Scientist: The target is the BetI-type transcriptional repressor C-terminal domain-containing protein from Actinomycetes: MLPLRPDARATSRMNAAYVLEAMHDPTLQRQVGIGLREGRAMVGRLIRQALEDGHMPADRDPDIETDLILALTGFATLIELDVVEPQAALAAIDQHLDRLFRPAA

The starting nanobody, numbered sequentially along its chain, is: EVQLQESGGGLVQAGGSLRLSCAASGSLFDALFMGWYRQAPGKQREVVAVIARGGRAIYVDSVKGRFTISRDNAKNTVYLQMNSLKPEDTAVYYCNVIELTPSLPVEWGKGTLVTVSS

Colleague: All structures and binding effects here are predicted by computation, not measured.

Scientist: What does F29→L in CDR1 do?

Colleague: It is predicted to weaken binding. Phenylalanine has no stable contact; leucine reaches target A8, but binder P102 leaves target T73. The contacts offer no clear cause.

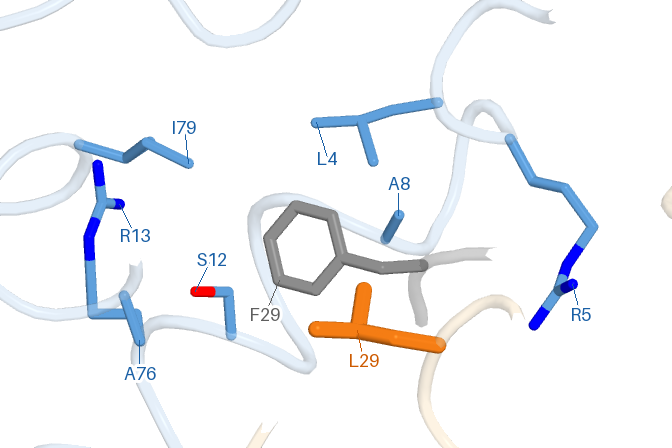
F29→L near target R5, A8 and A76, with the old side chain gray, the new orange and target residues blue. These views use one predicted model apiece and draw its polar contacts as dashes; the text follows the consensus of the predictions, so the two can differ.

Scientist: How about L28→K, R53→Q, I58→S and S103→T?

Colleague: Predicted affinity decreases. The nanobody shifts, losing CDR2's salt bridges to target D94 and D98. Serine 58 also abandons isoleucine's contacts with target A50, H55 and F101. Any of these losses could contribute.

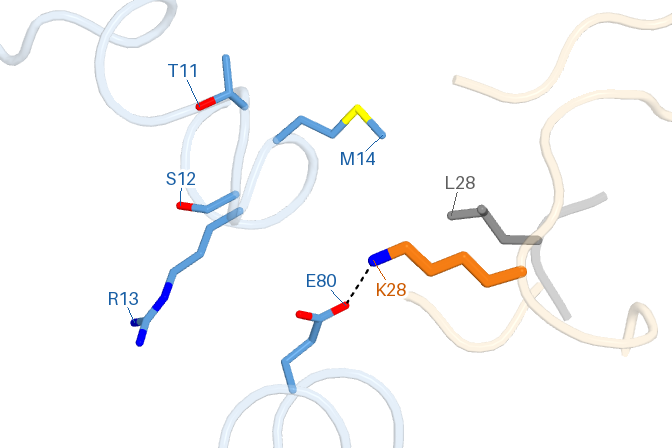
L28→K near target T11, R13 and E80.

Scientist: And F29→Y, L32→F, I58→F and I98→S?

Colleague: This candidate is far less likely to bind, by the model. No reliable binding arrangement emerges, so contacts cannot identify the cause.

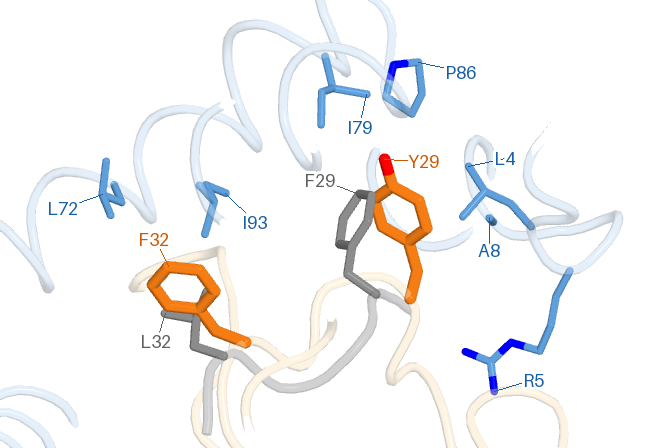
F29→Y and L32→F with target A8, L72 and I93.

Scientist: What about L28→G, F29→N, L32→F and S103→Q?

Colleague: They are predicted to weaken binding. The larger F32 settles against target I69, L72 and I93, but the nanobody moves and CDR2 loses hydrogen bonds to target H55 and D98, perhaps outweighing that gain.

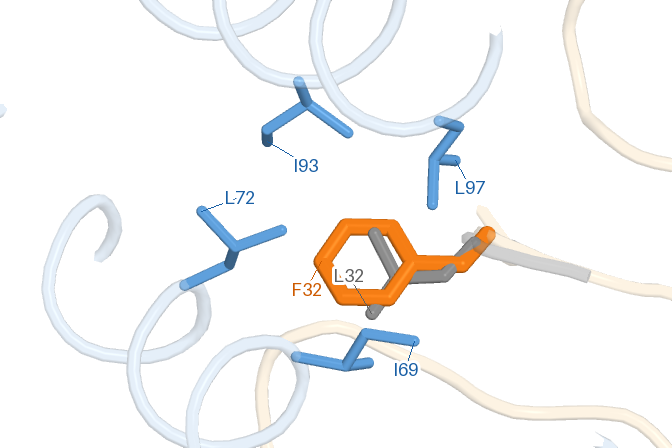
L32→F with target I69, L72 and I93.

Scientist: Suppose we combine I58→H and P102→F?

Colleague: Predicted affinity falls. Histidine keeps isoleucine's partners and hydrogen-bonds to target H55, while phenylalanine adds target L36. These gains don't explain the decline, though burying a polar ring or losing proline's rigidity might.

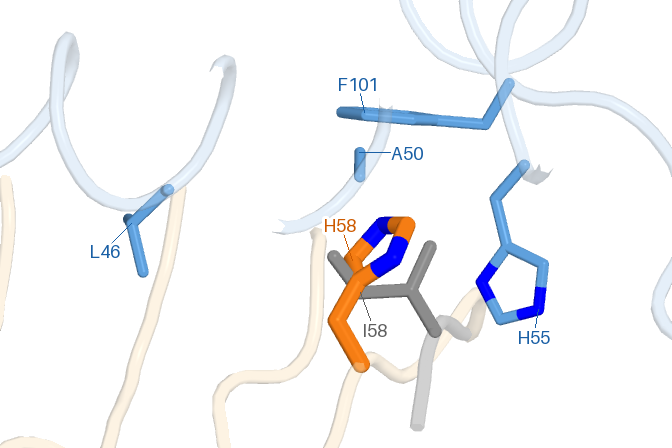
I58→H with target A50, H55 and F101.

Scientist: What happens with S103→F in CDR3?

Colleague: It is predicted to strengthen binding. Serine only grazes target G35, whereas phenylalanine lies against target L36, G39, V43, L70 and T73. The ring probably helps by covering this largely hydrophobic patch between helices. This candidate becomes the parent.

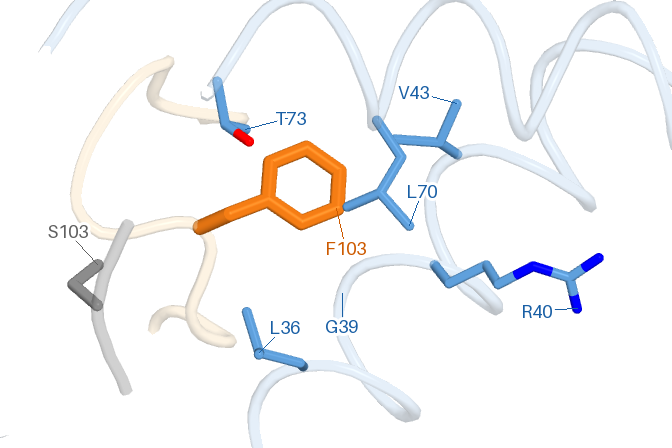
S103→F with target L36, V43 and L70, the old binder overlaid on the new pose.

Scientist: On that parent, L28→F and R56→Q?

Colleague: Binding is less likely, by the model. Position 28 trades target T11 for A8. Glutamine still hydrogen-bonds to target D98, but loses arginine's backbone bonds and its contact with target P103. Reduced reach may matter, though the substitutions aren't separated.

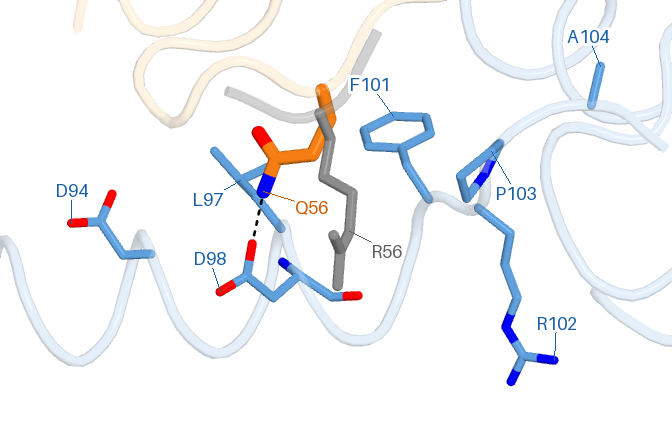
R56→Q with target D98, F101 and P103.

Scientist: How do G54→A and L100→M fare?

Colleague: Predicted affinity decreases. Alanine presses closer to target D94; methionine exchanges target L72 for F75 and A76; binder I98 loses target M42. Crowding or rearranged packing could be responsible.

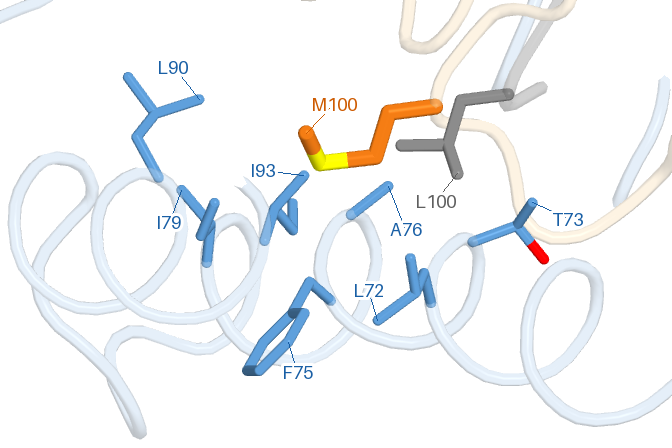
L100→M with target L72, F75 and A76.

Scientist: And R53→Y in CDR2?

Colleague: It is predicted to weaken binding sharply, and the model cannot place the nanobody with confidence. Arginine rests on target L90 and pairs with D94. Neutral tyrosine cannot form that salt bridge, a plausible cause.

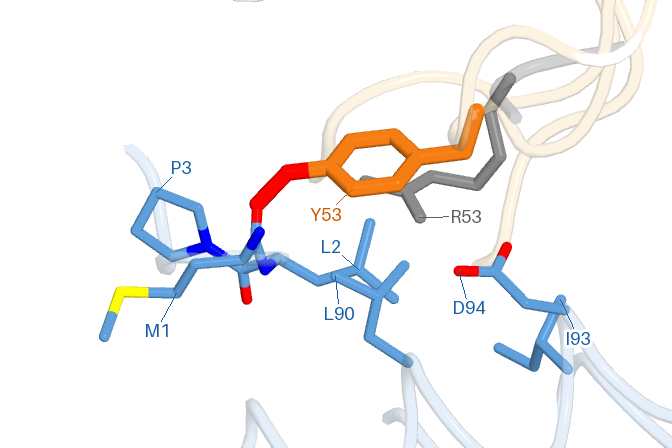
R53→Y with target L90 and D94.

Scientist: What does F103→D do?

Colleague: Predicted affinity drops. Aspartate merely brushes target N15 and L36, giving up the ring's broad contact. A small, charged side chain seems poorly suited to that hydrophobic surface.

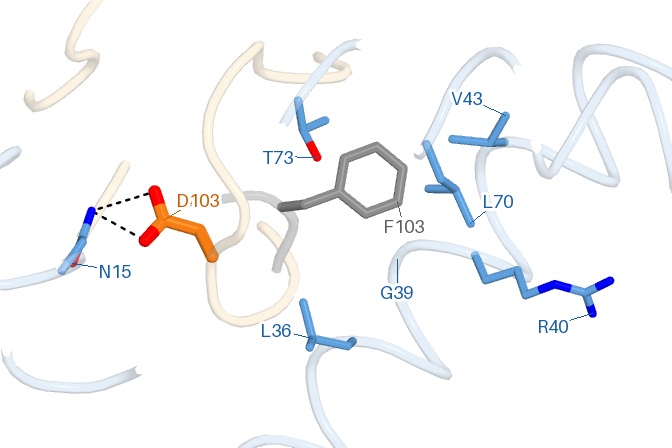
F103→D with target N15, L36 and V43.

Scientist: What about D30→N with A57→T?

Colleague: Predicted affinity increases, and both carry forward. Position 30 loses a faint contact with target R5, and threonine only skims target H55 and A104. Elsewhere, binder A52 meets target F101 and binder D61 gains a backbone hydrogen bond to target D53. The benefit may be indirect, and neither substitution can be credited alone.

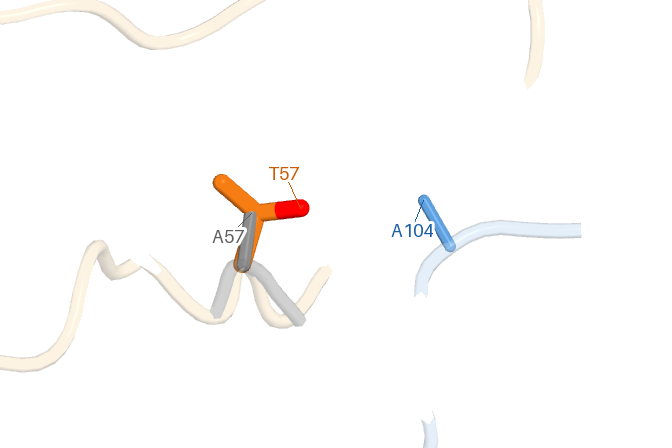
A57→T near target A104.

Scientist: Then Y59→R, L100→G, F103→L and L104→I?

Colleague: Together they are predicted to weaken binding greatly. Arginine gains a salt bridge to target D53, but tyrosine's backbone bond to target H55 goes. Glycine gives up target L72 and I93, and L103 loses target L36 and I69. Thinner hydrophobic packing plausibly outweighs the new charge pair.

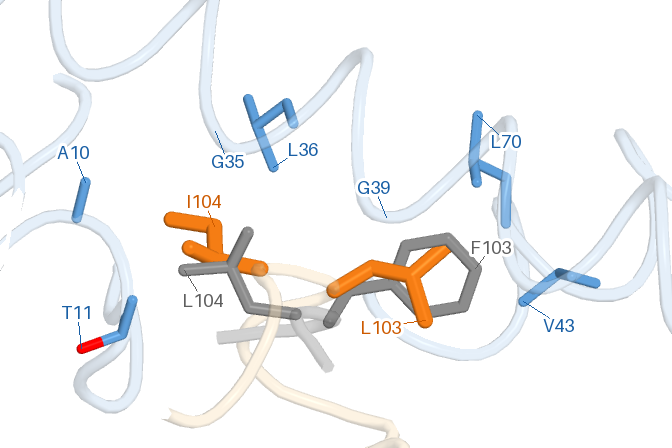
F103→L and L104→I with target G35, L36 and V43.

Scientist: How about F33→W, T57→L, I98→M and F103→A?

Colleague: The candidate is much less likely to bind, by the model. The nanobody shifts, tryptophan loses target L97 and F101, and methionine loses target M42. Alanine scarcely reaches the ring's former patch. Several hydrophobic contacts suffer together, so the blame may be shared.

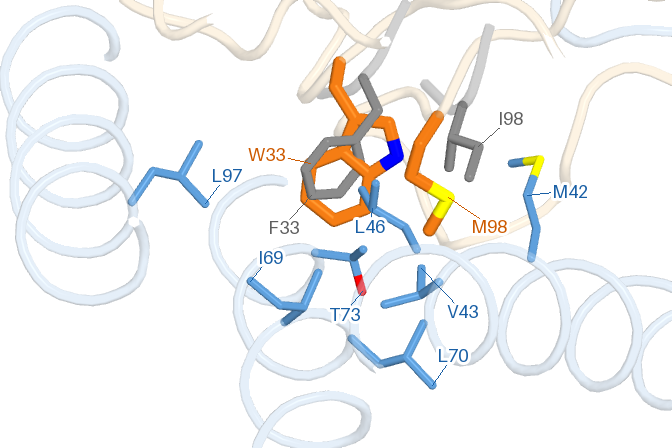
F33→W and I98→M with target M42, L46 and L97.

Scientist: And F29→L, I98→V, E99→P and T101→F?

Colleague: Predicted affinity falls steeply, and the nanobody docks differently. Valine loses target V43, proline meets target G35 and G39, and the new phenylalanine trades target M14 and N15 for V19 and L36. Proline's constrained backbone might reshape CDR3, but nothing isolates that.

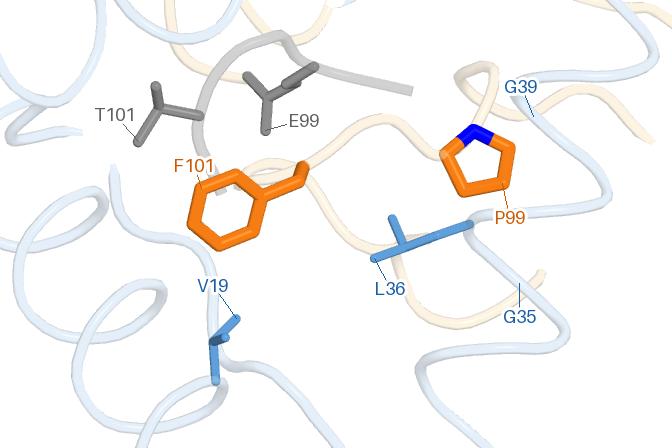
T101→F and E99→P with target V19, G35 and L36, the old binder overlaid on the new pose.

Scientist: What does F29→A do alone?

Colleague: Predicted affinity is essentially unchanged, and the parent stays. The ring's contact with target L90 disappears, so it seems dispensable here.

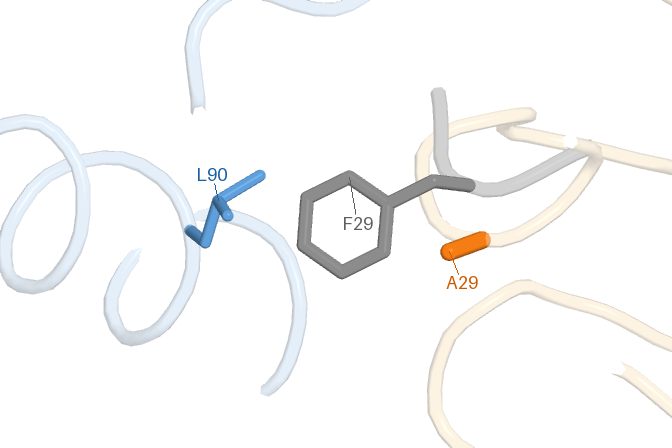
F29→A near target L90.

Scientist: And G54→K in CDR2?

Colleague: It is predicted to weaken binding substantially. Lysine lies against target D94, which glycine hardly reaches, but forms no salt bridge. Binder R56 loses packing and a backbone bond at target D98, and A52 leaves target F101. As with alanine earlier, a side chain here may disturb the loop's fit.

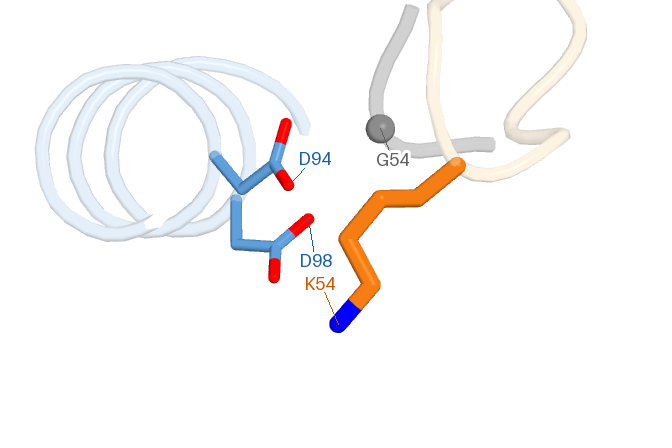
G54→K with target D94 and D98.

Scientist: What about R53→T, I58→V, L100→I and L104→I?

Colleague: Predicted affinity decreases markedly. Threonine forfeits the salt bridge to target D94, valine loses target L46 and A50, I100 loses target L72, and I104 loses target S12. The nanobody shifts, suggesting that even conservative swaps can add up to a poorer fit.

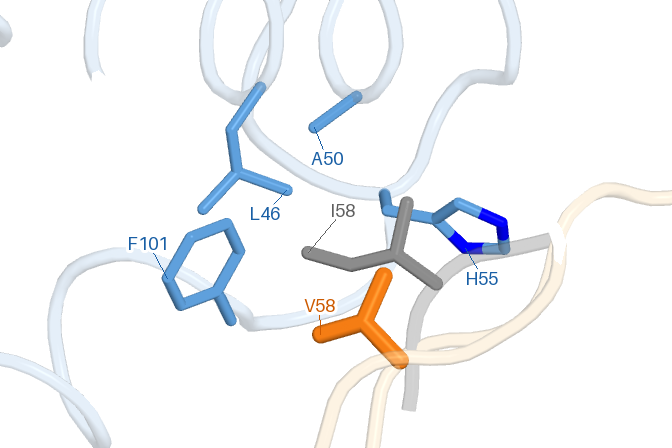
I58→V with target L46, A50 and F101.

Scientist: How does R56→K compare?

Colleague: It is less likely to bind, by the model. Lysine keeps the salt bridge and backbone bonds but loses target P103, as glutamine did. Binder D61 also loses its bond to target D53. Arginine's reach and flat tip may matter beyond its charge.

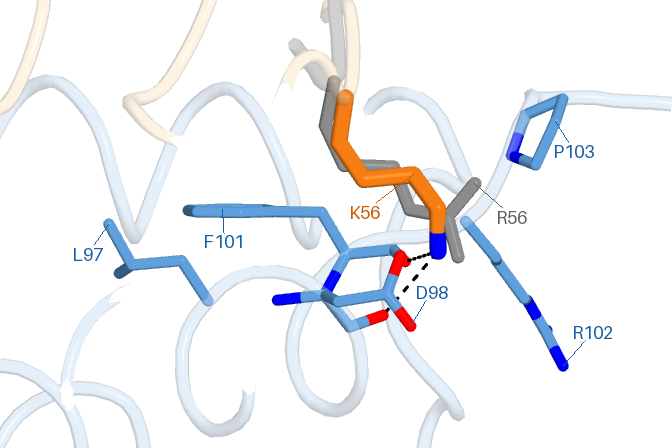
R56→K with target D98, F101 and P103.

Scientist: And F29→L, M34→L, A52→V and T101→S?

Colleague: These are predicted to strengthen binding, and all carry forward. Valine extends alanine's contact with target F101 to L97. Serine leaves target M14 and N15 and hydrogen-bonds to the backbone of target M1. Neither leucine makes a stable contact. The nanobody shifts, with binder F33 losing target I69 and L97. Valine's hydrophobic bulk may help, but no substitution is isolated.

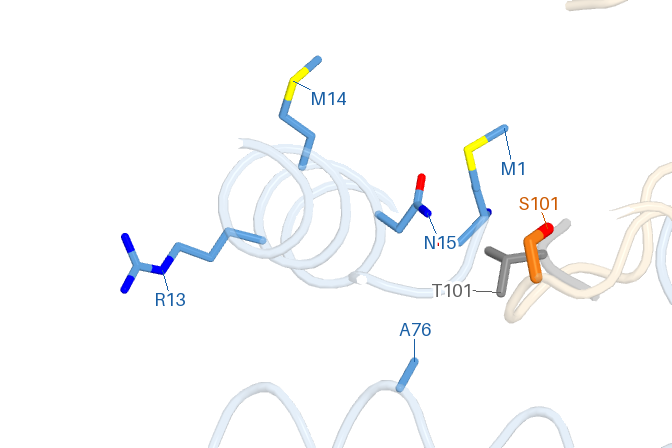
T101→S with target M1, M14 and N15.

Scientist: Which design comes out best overall?

Colleague: That candidate, with predicted affinity far above the start and a confidently modelled interface. It carries F29→L, D30→N, M34→L, A52→V, A57→T, T101→S and S103→F: EVQLQESGGGLVQAGGSLRLSCAASGSLLNALFLGWYRQAPGKQREVVAVIVRGGRTIYVDSVKGRFTISRDNAKNTVYLQMNSLKPEDTAVYYCNVIELSPFLPVEWGKGTLVTVSS

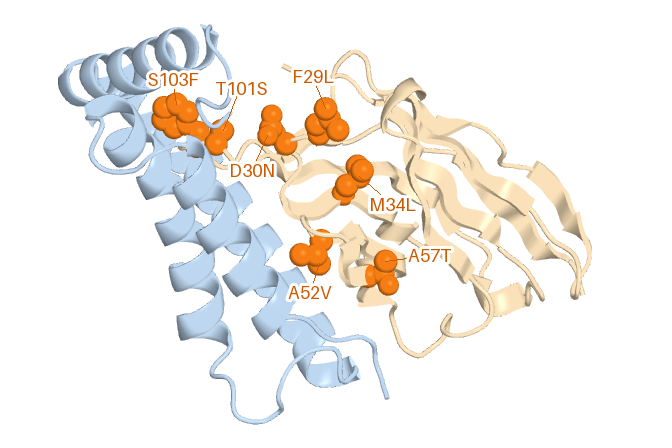
The final complex, target pale blue and binder pale orange, with side chains changed from the start as orange spheres.

Scientist: What does this target want from a binder?

Colleague: The predictions favor hydrophobic coverage of its helices, edged by polar contacts. Binder F33, V50, V52, I58 and I98 together cover target M42, V43, L46, A50, L97 and F101, while L100 meets target I93. A large aromatic at 103 gives the clearest single gain, although its site moves: in the final model it meets target N15, Y18, V19 and V32, while binder L104 covers target G39, L70 and T73.

They also favor arginines at 53 and 56, paired with target D94 and D98, glycine at 54, and backbone bonds from 57 and 59 to target H55. They disfavor replacing either arginine, adding bulk at 54, and putting small or acidic residues at 103.